Interviewer: The target is YwaE, an uncharacterized HTH-type transcriptional regulator from Bacillus subtilis: MERSHQHQQLRKEEHDTLSKLKQMPVESLNLEAISIATNLYRSAQRLRVKMETEVLSTYNLSWTAFSILYDLWVWGALETRKIAELSGISTATASNVIKTLEKKSFCRKSIDTRDRRLVFVSITDSGKQAIEELYPEFHKGETELIAGMTKDEQKILTGLLRKVADNLHTT

The starting nanobody, numbered sequentially along its chain, is: EVQLLESGGGEVQPGGSLRLSCAASGFTFSGAIMHWYRQAPGKQREWVSTINWFGLTLYAESVKGRFTISRDNAKNTLYLQMSSLRAEDTAVYYCARFNVSPRQAFVWGQGTLVTVKP

Computed backbone of the complex, before any changes:
């Protein structure tokens, strides 16, 4: 089909859904907000399944586990609360995923002897090796995700996604 | 042995600026991930900022846009540039390097006091 300006047109199923929604008893619908939310959710799910199946299965890692390990690789050590914040998950969920990574010997918890409330998670050498082995294939998937976008479009999208994420913070 | 020595603290008026330094020795500074923490009187130590070995930075929400972490690998020195200081920034500031070895403790400096007068 057409590739230029008409790539911005809604898919048929989106159009059909939006047309039915206009029948709802609301004074105004923000059709672009509906479209953005739908595409964001579907795209995220498709990306997660693709990467978990094609790349992360090498170490039997979920997307969330890989994302946490990646953040530890970038930052070295993080408190559990910050890990949860960066990943967009609850502290309880982050703790459970960290436990899985510890069983694989990819990370380690450390407690400050002076202040036991300072609990840090750090990446191990095995974790660094796992990231270094996985990331090239993971990055190929990231490159495919943005195929057909200009550098300017990529910068705009990054900023817009950050704004969306900021709007979703509860505090 | 690993040593971290903070300096540059002092008294400042609200809205003022200070630059903290942390002189590091006893390890390969250029390959380390370095942190700033702070502890206000009667409160828990809290994380302020992190800088990794190739210069990426991360900040606590309370200091974003006001504090800048940086490093000078040639001088083995970590910095925290603080601006637009507020009374709630009053604390002892610590630089830190966390050992990832199971047998080694976390390493903290002695701290430098920052007082923002009300």
């Amino acid at each position: 089909m057409e590739r230029s300006h008409q790539h911005q047109q809604l898919r048929k199923e989106e159009h059909d859904t939006l047309s039915k929604l206009k029948q709802m008893p609301v004074e105004s619908l923000n059709l672009e907000a509906i479209s953005i939310a739908t595409n964001l959710y579907r795209s995220a799910q498709r990306l997660r399944v693709k990467m978990e199946t094609e790349v992360l299965s090498t170490y039997n890692l979920s997307w969330t586990a890989f994302s946490i390990l990646y953040d530890l690789w970038v930052w070295g050590a993080l408190e559990t609360r910050k890990i949860a914040e960066l990943s967009g998950i609850s502290t309880a969920t982050a703790s459970n995923v960290i436990k899985t990574l510890e069983k694989k010997s990819f990370c380690r918890k450390s407690i400050d002897t002076r202040d036991r409330r300072l609990v840090f998670v750090s990446i191990t050498d095995s974790g660094k090796q796992a990231i270094e082995e996985l990331y090239p294939e993971f990055h190929k998937g990231e490159t495919e995700l943005i195929a057909g976008m200009t550098k300017d479009e990529q910068k705009i999208l990054t900023g817009l996604l950050r704004k969306v994420a900021d709007n979703l913070h509860t505090t | 042995e690993v040593q971290l020595l903070e300096s540059g603290g002092g008294e400042v008026q609200p809205g003022g600026s200070l630059r903290l330094s942390c002189a590091a020795s006893g390890f390969t500074f250029s390959g380390a991930i370095m942190h700033w923490y702070r502890q206000a009187p009667g409160k828990q130590r809290e994380w302020v900022s992190t800088i990794n070995w190739f210069g990426l930075t991360l900040y606590a929400e309370s200091v974003k846009g006001r504090f800048t972490i940086s490093r000078d690998n040639a001088k083995n020195t970590l910095y925290l540039q603080m601006s637009s200081l507020r009374a709630e920034d009053t604390a002892v500031y610590y630089c830190a390097r966390f050992n990832v070895s199971p047998r080694q403790a976390f390493v903290w400096g002695q701290g430098t006091l920052v007082t923002v007068k009300p």

Designer: All structures and binding outcomes here are computed predictions, not measurements.

Interviewer: What happens to binding when the binder carries I33V+N52F?

Designer: Predicted binding stays equally poor. With or without the smaller CDR1 side chain and the CDR2 aromatic, the binder finds no reliable placement. The start remains the parent sequence.

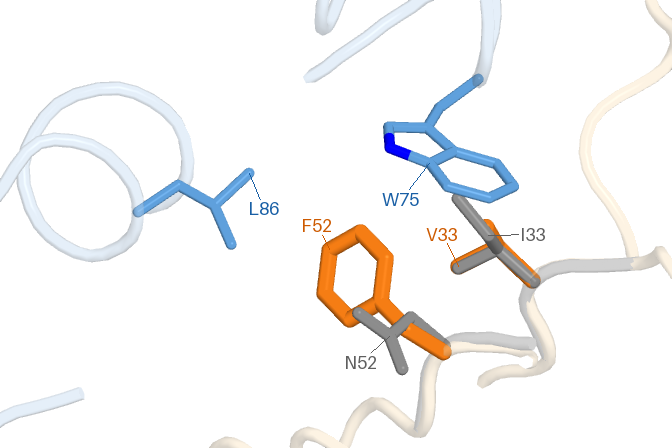
I33V+N52F near target W75 and L86, with the old binder overlaid on the new pose, old side chains gray, new ones orange and target residues blue. Dashes in these pictures mark polar contacts in a single prediction; the text goes by what most predictions agree on, which may be fewer bonds.

Interviewer: Is it correct to say that P102E outperforms the parent sequence?

Designer: Yes, predicted binding improves greatly, and this becomes the parent sequence. The binder now docks, although E102 in CDR3 only grazes target R108. That contact explains little; removing proline may let the loop adopt a more suitable shape.

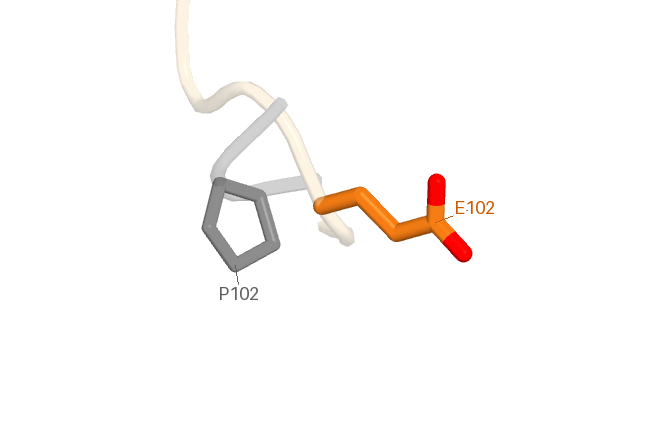
P102E, with the old binder overlaid on the new pose.

Interviewer: Is binding gained or reduced with T50L+N52M?

Designer: Sharply reduced, in the prediction. In CDR2, T50 rests against target W75 and N52 brushes target V74. The larger replacements leave no dependable pose, perhaps because they crowd this patch.

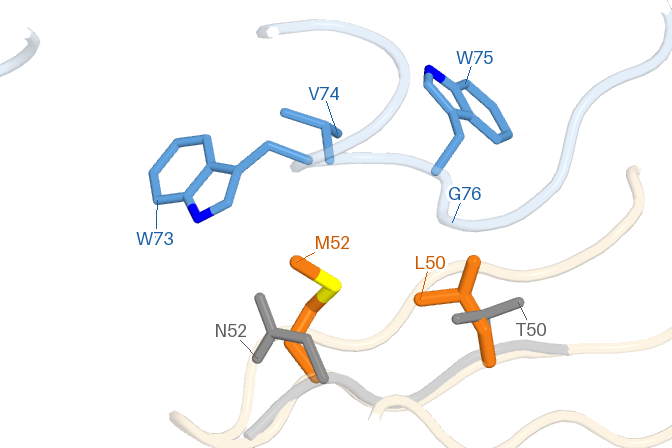
T50L+N52M, overlaid near target W73, V74 and W75.

Interviewer: Does F98H+F106Y improve binding?

Designer: No, predicted binding is far worse. Both CDR3 phenylalanines lie against target A77 and F120, and docking becomes uncertain without them. More polar rings may suit that hydrophobic surface poorly.

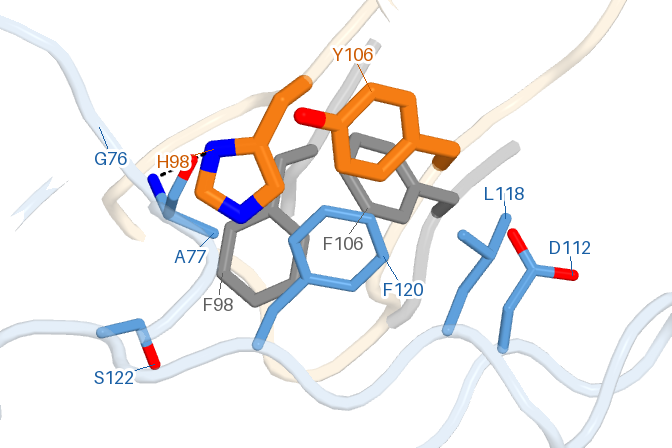
F98H+F106Y beside target A77, L118, F120 and S122.

Interviewer: What happens with V100P+R103E?

Designer: Binding probably deteriorates greatly, with no settled pose. Binder V100 only skims target I123 and K128, and binder R103 has no steady partner, so lost contacts hardly explain it. CDR3 shape or charge may matter.

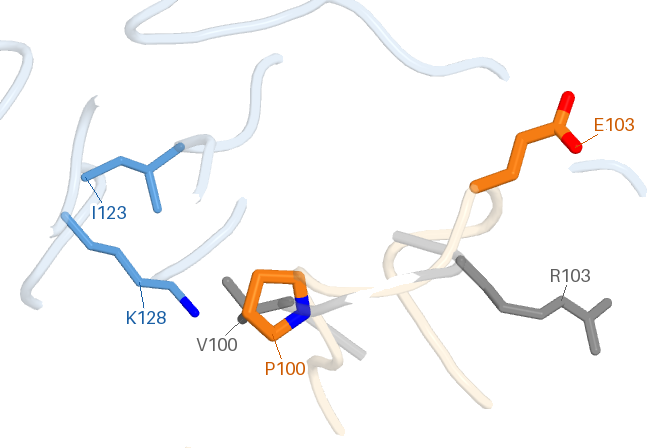
V100P+R103E near target I123 and K128.

Interviewer: Does Q104W outperform the parent sequence?

Designer: No, predicted performance is on par, so it is not kept. In CDR3, Q104 hydrogen-bonds to target R108, S122 and the I123 backbone, whereas tryptophan leans on target R108 and T124. Packing seems to compensate for the lost bonds.

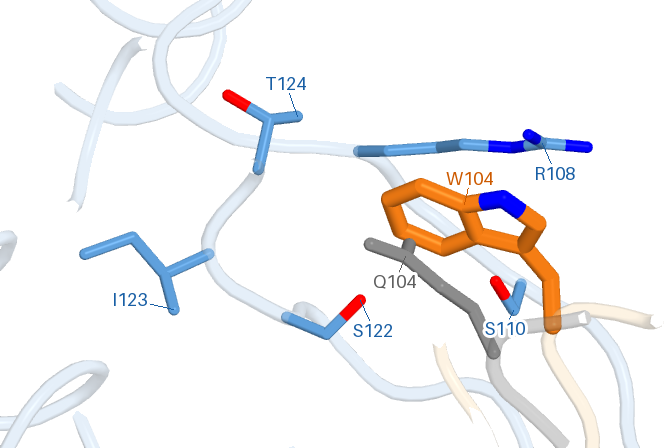
Q104W beside target R108, S122, I123 and T124.

Interviewer: Is binding gained or reduced with W53L+T57W?

Designer: Predicted binding is reduced. In CDR2, leucine loses the contact of W53 with target W73, while position 57 still only brushes target W75. Binder T50 and L58 also lose packing, so the added bulk apparently offers little in return.

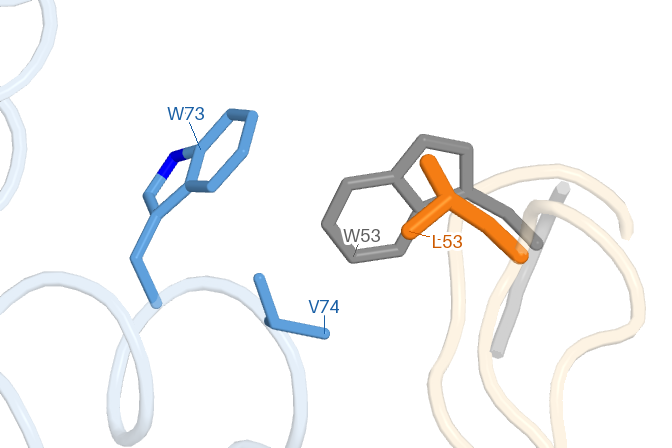
W53L near target W73 and V74.

Interviewer: Does Q104W+A105Q improve binding?

Designer: Yes, in the prediction, and this becomes the parent sequence. Binder W104 contacts target R108, S122 and T124, and its backbone bonds to target S110. Where alanine had no steady partner, Q105 hydrogen-bonds to the target backbone at I111 and T113 and to the T113 side chain. Since Q104W alone is neutral, the longer, polar Q105 probably supplies the gain.

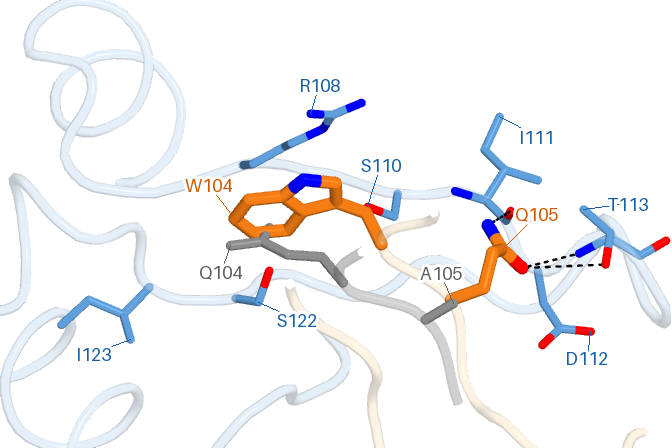
Q104W+A105Q beside target R108, S110, I111, T113 and S122.

Interviewer: What happens with T50W+L56W?

Designer: Binding probably deteriorates severely. Both original CDR2 residues nestle against target W75, and the variant has no convincing placement. Two indole rings may be too much for that space.

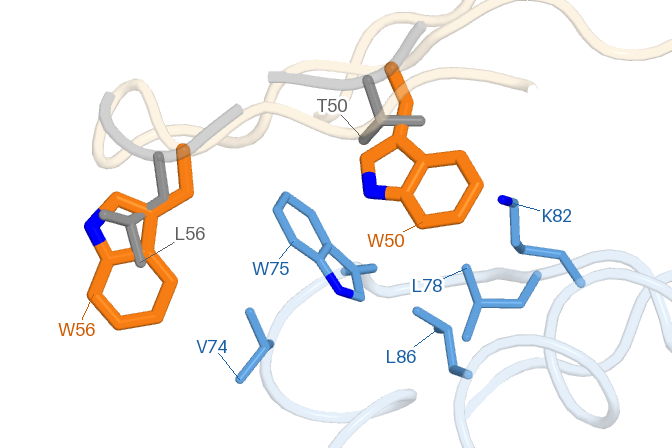
T50W+L56W around target V74, W75 and K82.

Interviewer: Is it correct that Y59W+F98Y outperforms the parent sequence?

Designer: No, it is predicted to underperform badly. Binder W59 gains a backbone hydrogen bond to target K82, and binder Y98 bonds to target S122. However, binder N52 loses its bond to the target V74 backbone, and binder W104 and Q105 lose some packing. The new bonds may come at the expense of the surrounding fit.

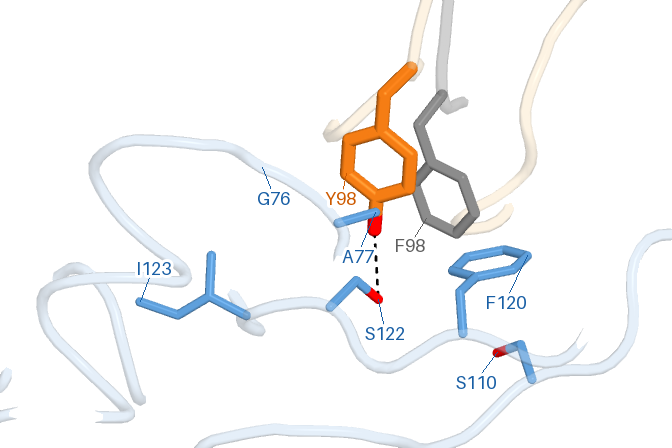
F98Y beside target G76, A77, F120 and S122.

Interviewer: Is binding gained or reduced with W104Y?

Designer: Neither; predicted binding is about unchanged, and W104 stays. Tyrosine touches fewer residues but preserves the packing against target R108 and the backbone bond to target S110, which may be enough.

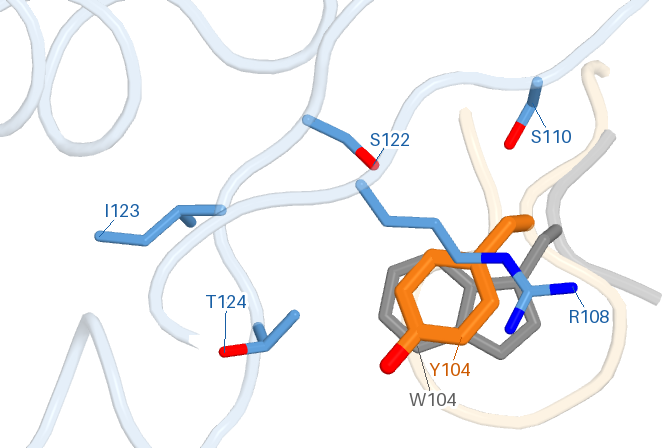
W104Y beside target R108, S110, S122 and T124.

Interviewer: Does T57V improve binding?

Designer: No, it is predicted to be roughly neutral, and T57 stays. Either side chain only grazes target W75, suggesting that the threonine hydroxyl contributes little.

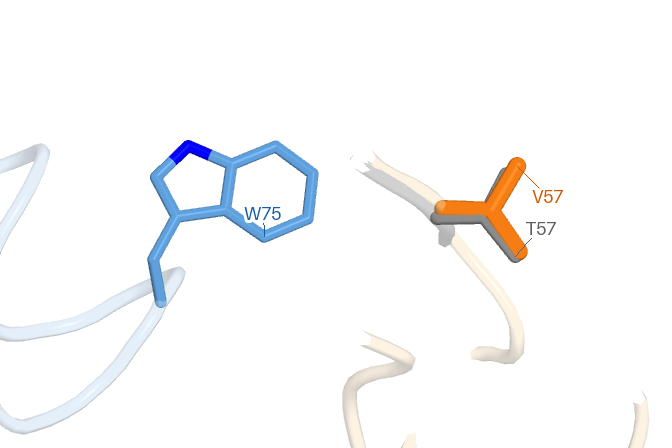
T57V near target W75.

Interviewer: What happens with N52W+Q105V?

Designer: Binding probably deteriorates greatly, and no reliable pose remains. Binder N52 bonds to the target backbone at V74, and binder Q105 does so at I111 and T113. Valine's side chain cannot hydrogen-bond, and tryptophan may not fit where asparagine does.

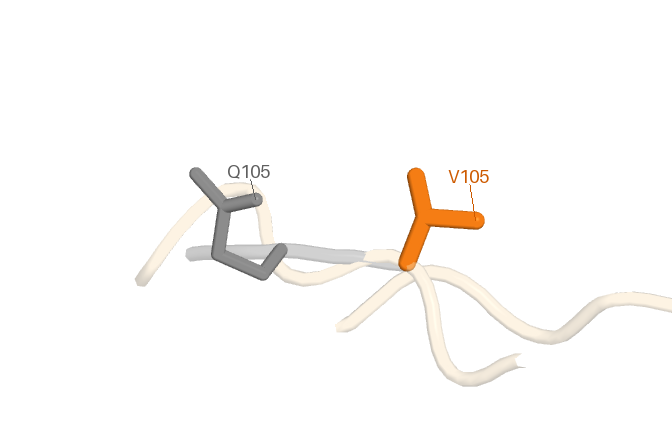
Q105V, with the old binder overlaid on the new pose.

Interviewer: Does Q105N outperform the parent sequence?

Designer: No, it is expected to underperform. Asparagine keeps a hydrogen bond to target T113 but loses those to the target backbone. Being one methylene shorter, it probably lacks the reach.

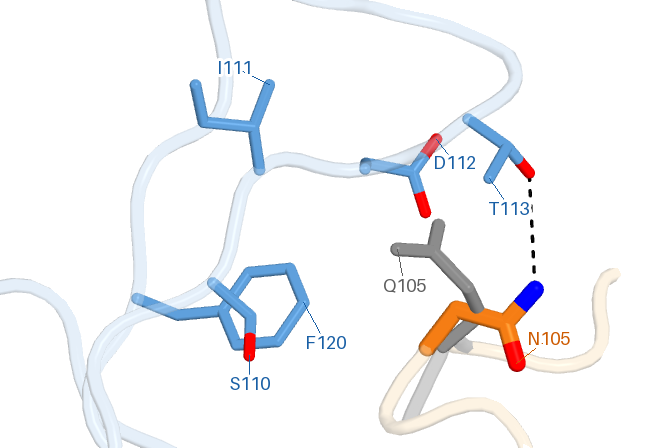
Q105N beside target I111, D112 and T113.

Interviewer: Is binding gained or reduced with L56M+V100E?

Designer: Gained, by prediction, making this the parent sequence. Methionine preserves leucine's packing against target W75, while E100 forms a salt bridge with target K128 where valine had no steady contact. The charge pair is a plausible cause, though neither replacement appears alone.

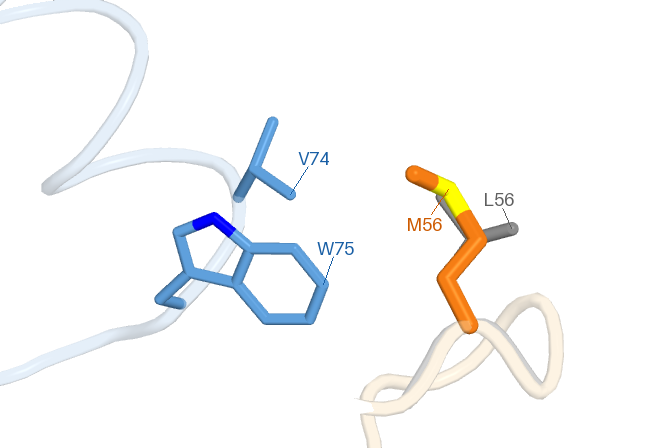
L56M beside target V74 and W75.

Interviewer: Does W53D+W104Q improve binding?

Designer: No, it makes predicted binding worse. Aspartate loses the aromatic contact with target W73, while glutamine restores hydrogen bonds to target R108 and S122. Glutamine and tryptophan perform alike at 104 in an earlier parent sequence, so suspicion falls on W53D.

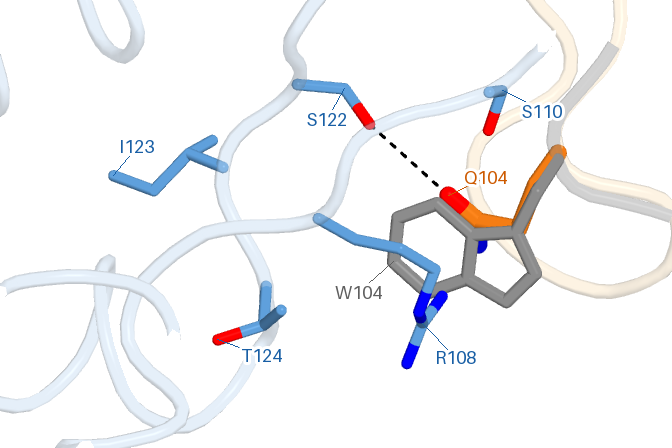
W104Q beside target R108, S110 and S122.

Interviewer: What happens with E100K+W104Y?

Designer: Binding probably deteriorates. Tyrosine still lies against target R108, but lysine replaces the salt bridge with a positive charge beside target K128. As W104Y alone is neutral, the charge reversal is the likelier cause.

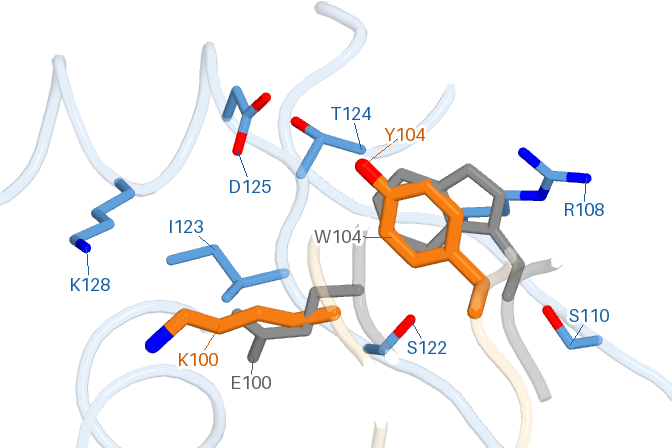
E100K+W104Y near target R108, T124 and K128.

Interviewer: Is it correct that N52Y+L58F outperforms the parent sequence?

Designer: No, it is predicted to fall far behind, without a dependable pose. Binder N52 bonds to the target V74 backbone, and binder L58 fits among target W75, K82 and L86. Aromatic rings may overfill either site.

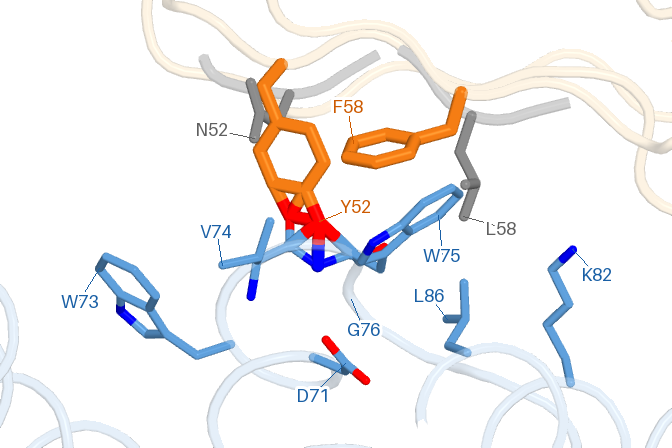
N52Y+L58F near target V74, W75, K82 and L86.

Interviewer: Is binding gained or reduced with N52I?

Designer: Modelled binding is reduced. Isoleucine presses against target V74 and W75 but gives up the bond to the V74 backbone, and binder W53 loses contact with target W73. Hydrophobic packing seems a poor substitute for the small amide.

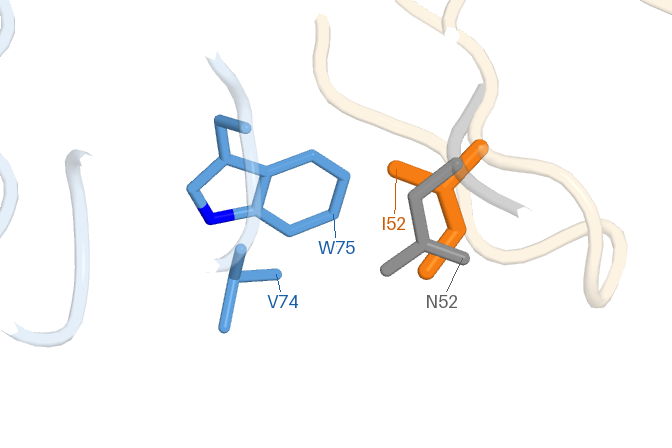
N52I beside target V74 and W75.

Interviewer: Which design is best overall?

Designer: L56M+V100E+P102E+Q104W+A105Q is predicted to bind far better than the start, with moderate confidence in its interface: EVQLLESGGGEVQPGGSLRLSCAASGFTFSGAIMHWYRQAPGKQREWVSTINWFGMTLYAESVKGRFTISRDNAKNTLYLQMSSLRAEDTAVYYCARFNESERWQFVWGQGTLVTVKP

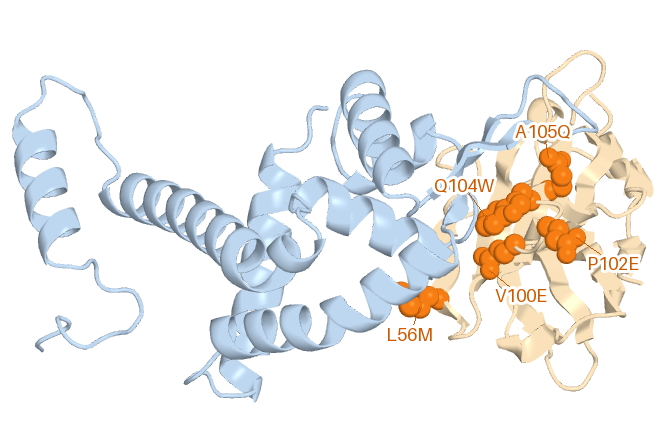
The final complex, with the target pale blue, the binder pale orange and side chains differing from the start as orange spheres.

Interviewer: What does this target want from a binder?

Designer: In CDR2, the predictions favor a small hydrogen-bonding residue at 52 for the target V74 backbone, tryptophan at 53 against target W73, and modestly sized side chains at 50, 56 and 58 around target W75.

In CDR3, they favor phenylalanines at 98 and 106 by target A77, a negative charge at 100 facing target K128, glutamate over proline at 102, and glutamine at 105 to reach the target backbone. Position 104 accepts glutamine, tryptophan or tyrosine against target R108. Framework residues, including Q44, W47 and W108, also make contact, though no variant tests them.

The predictions discourage extra bulk around target W75, more polar rings at binder 98 and 106, a positive charge at 100, a shorter side chain at 105 and losing the amide at 52. Several of these preferences rest on paired replacements, so their individual contributions remain uncertain.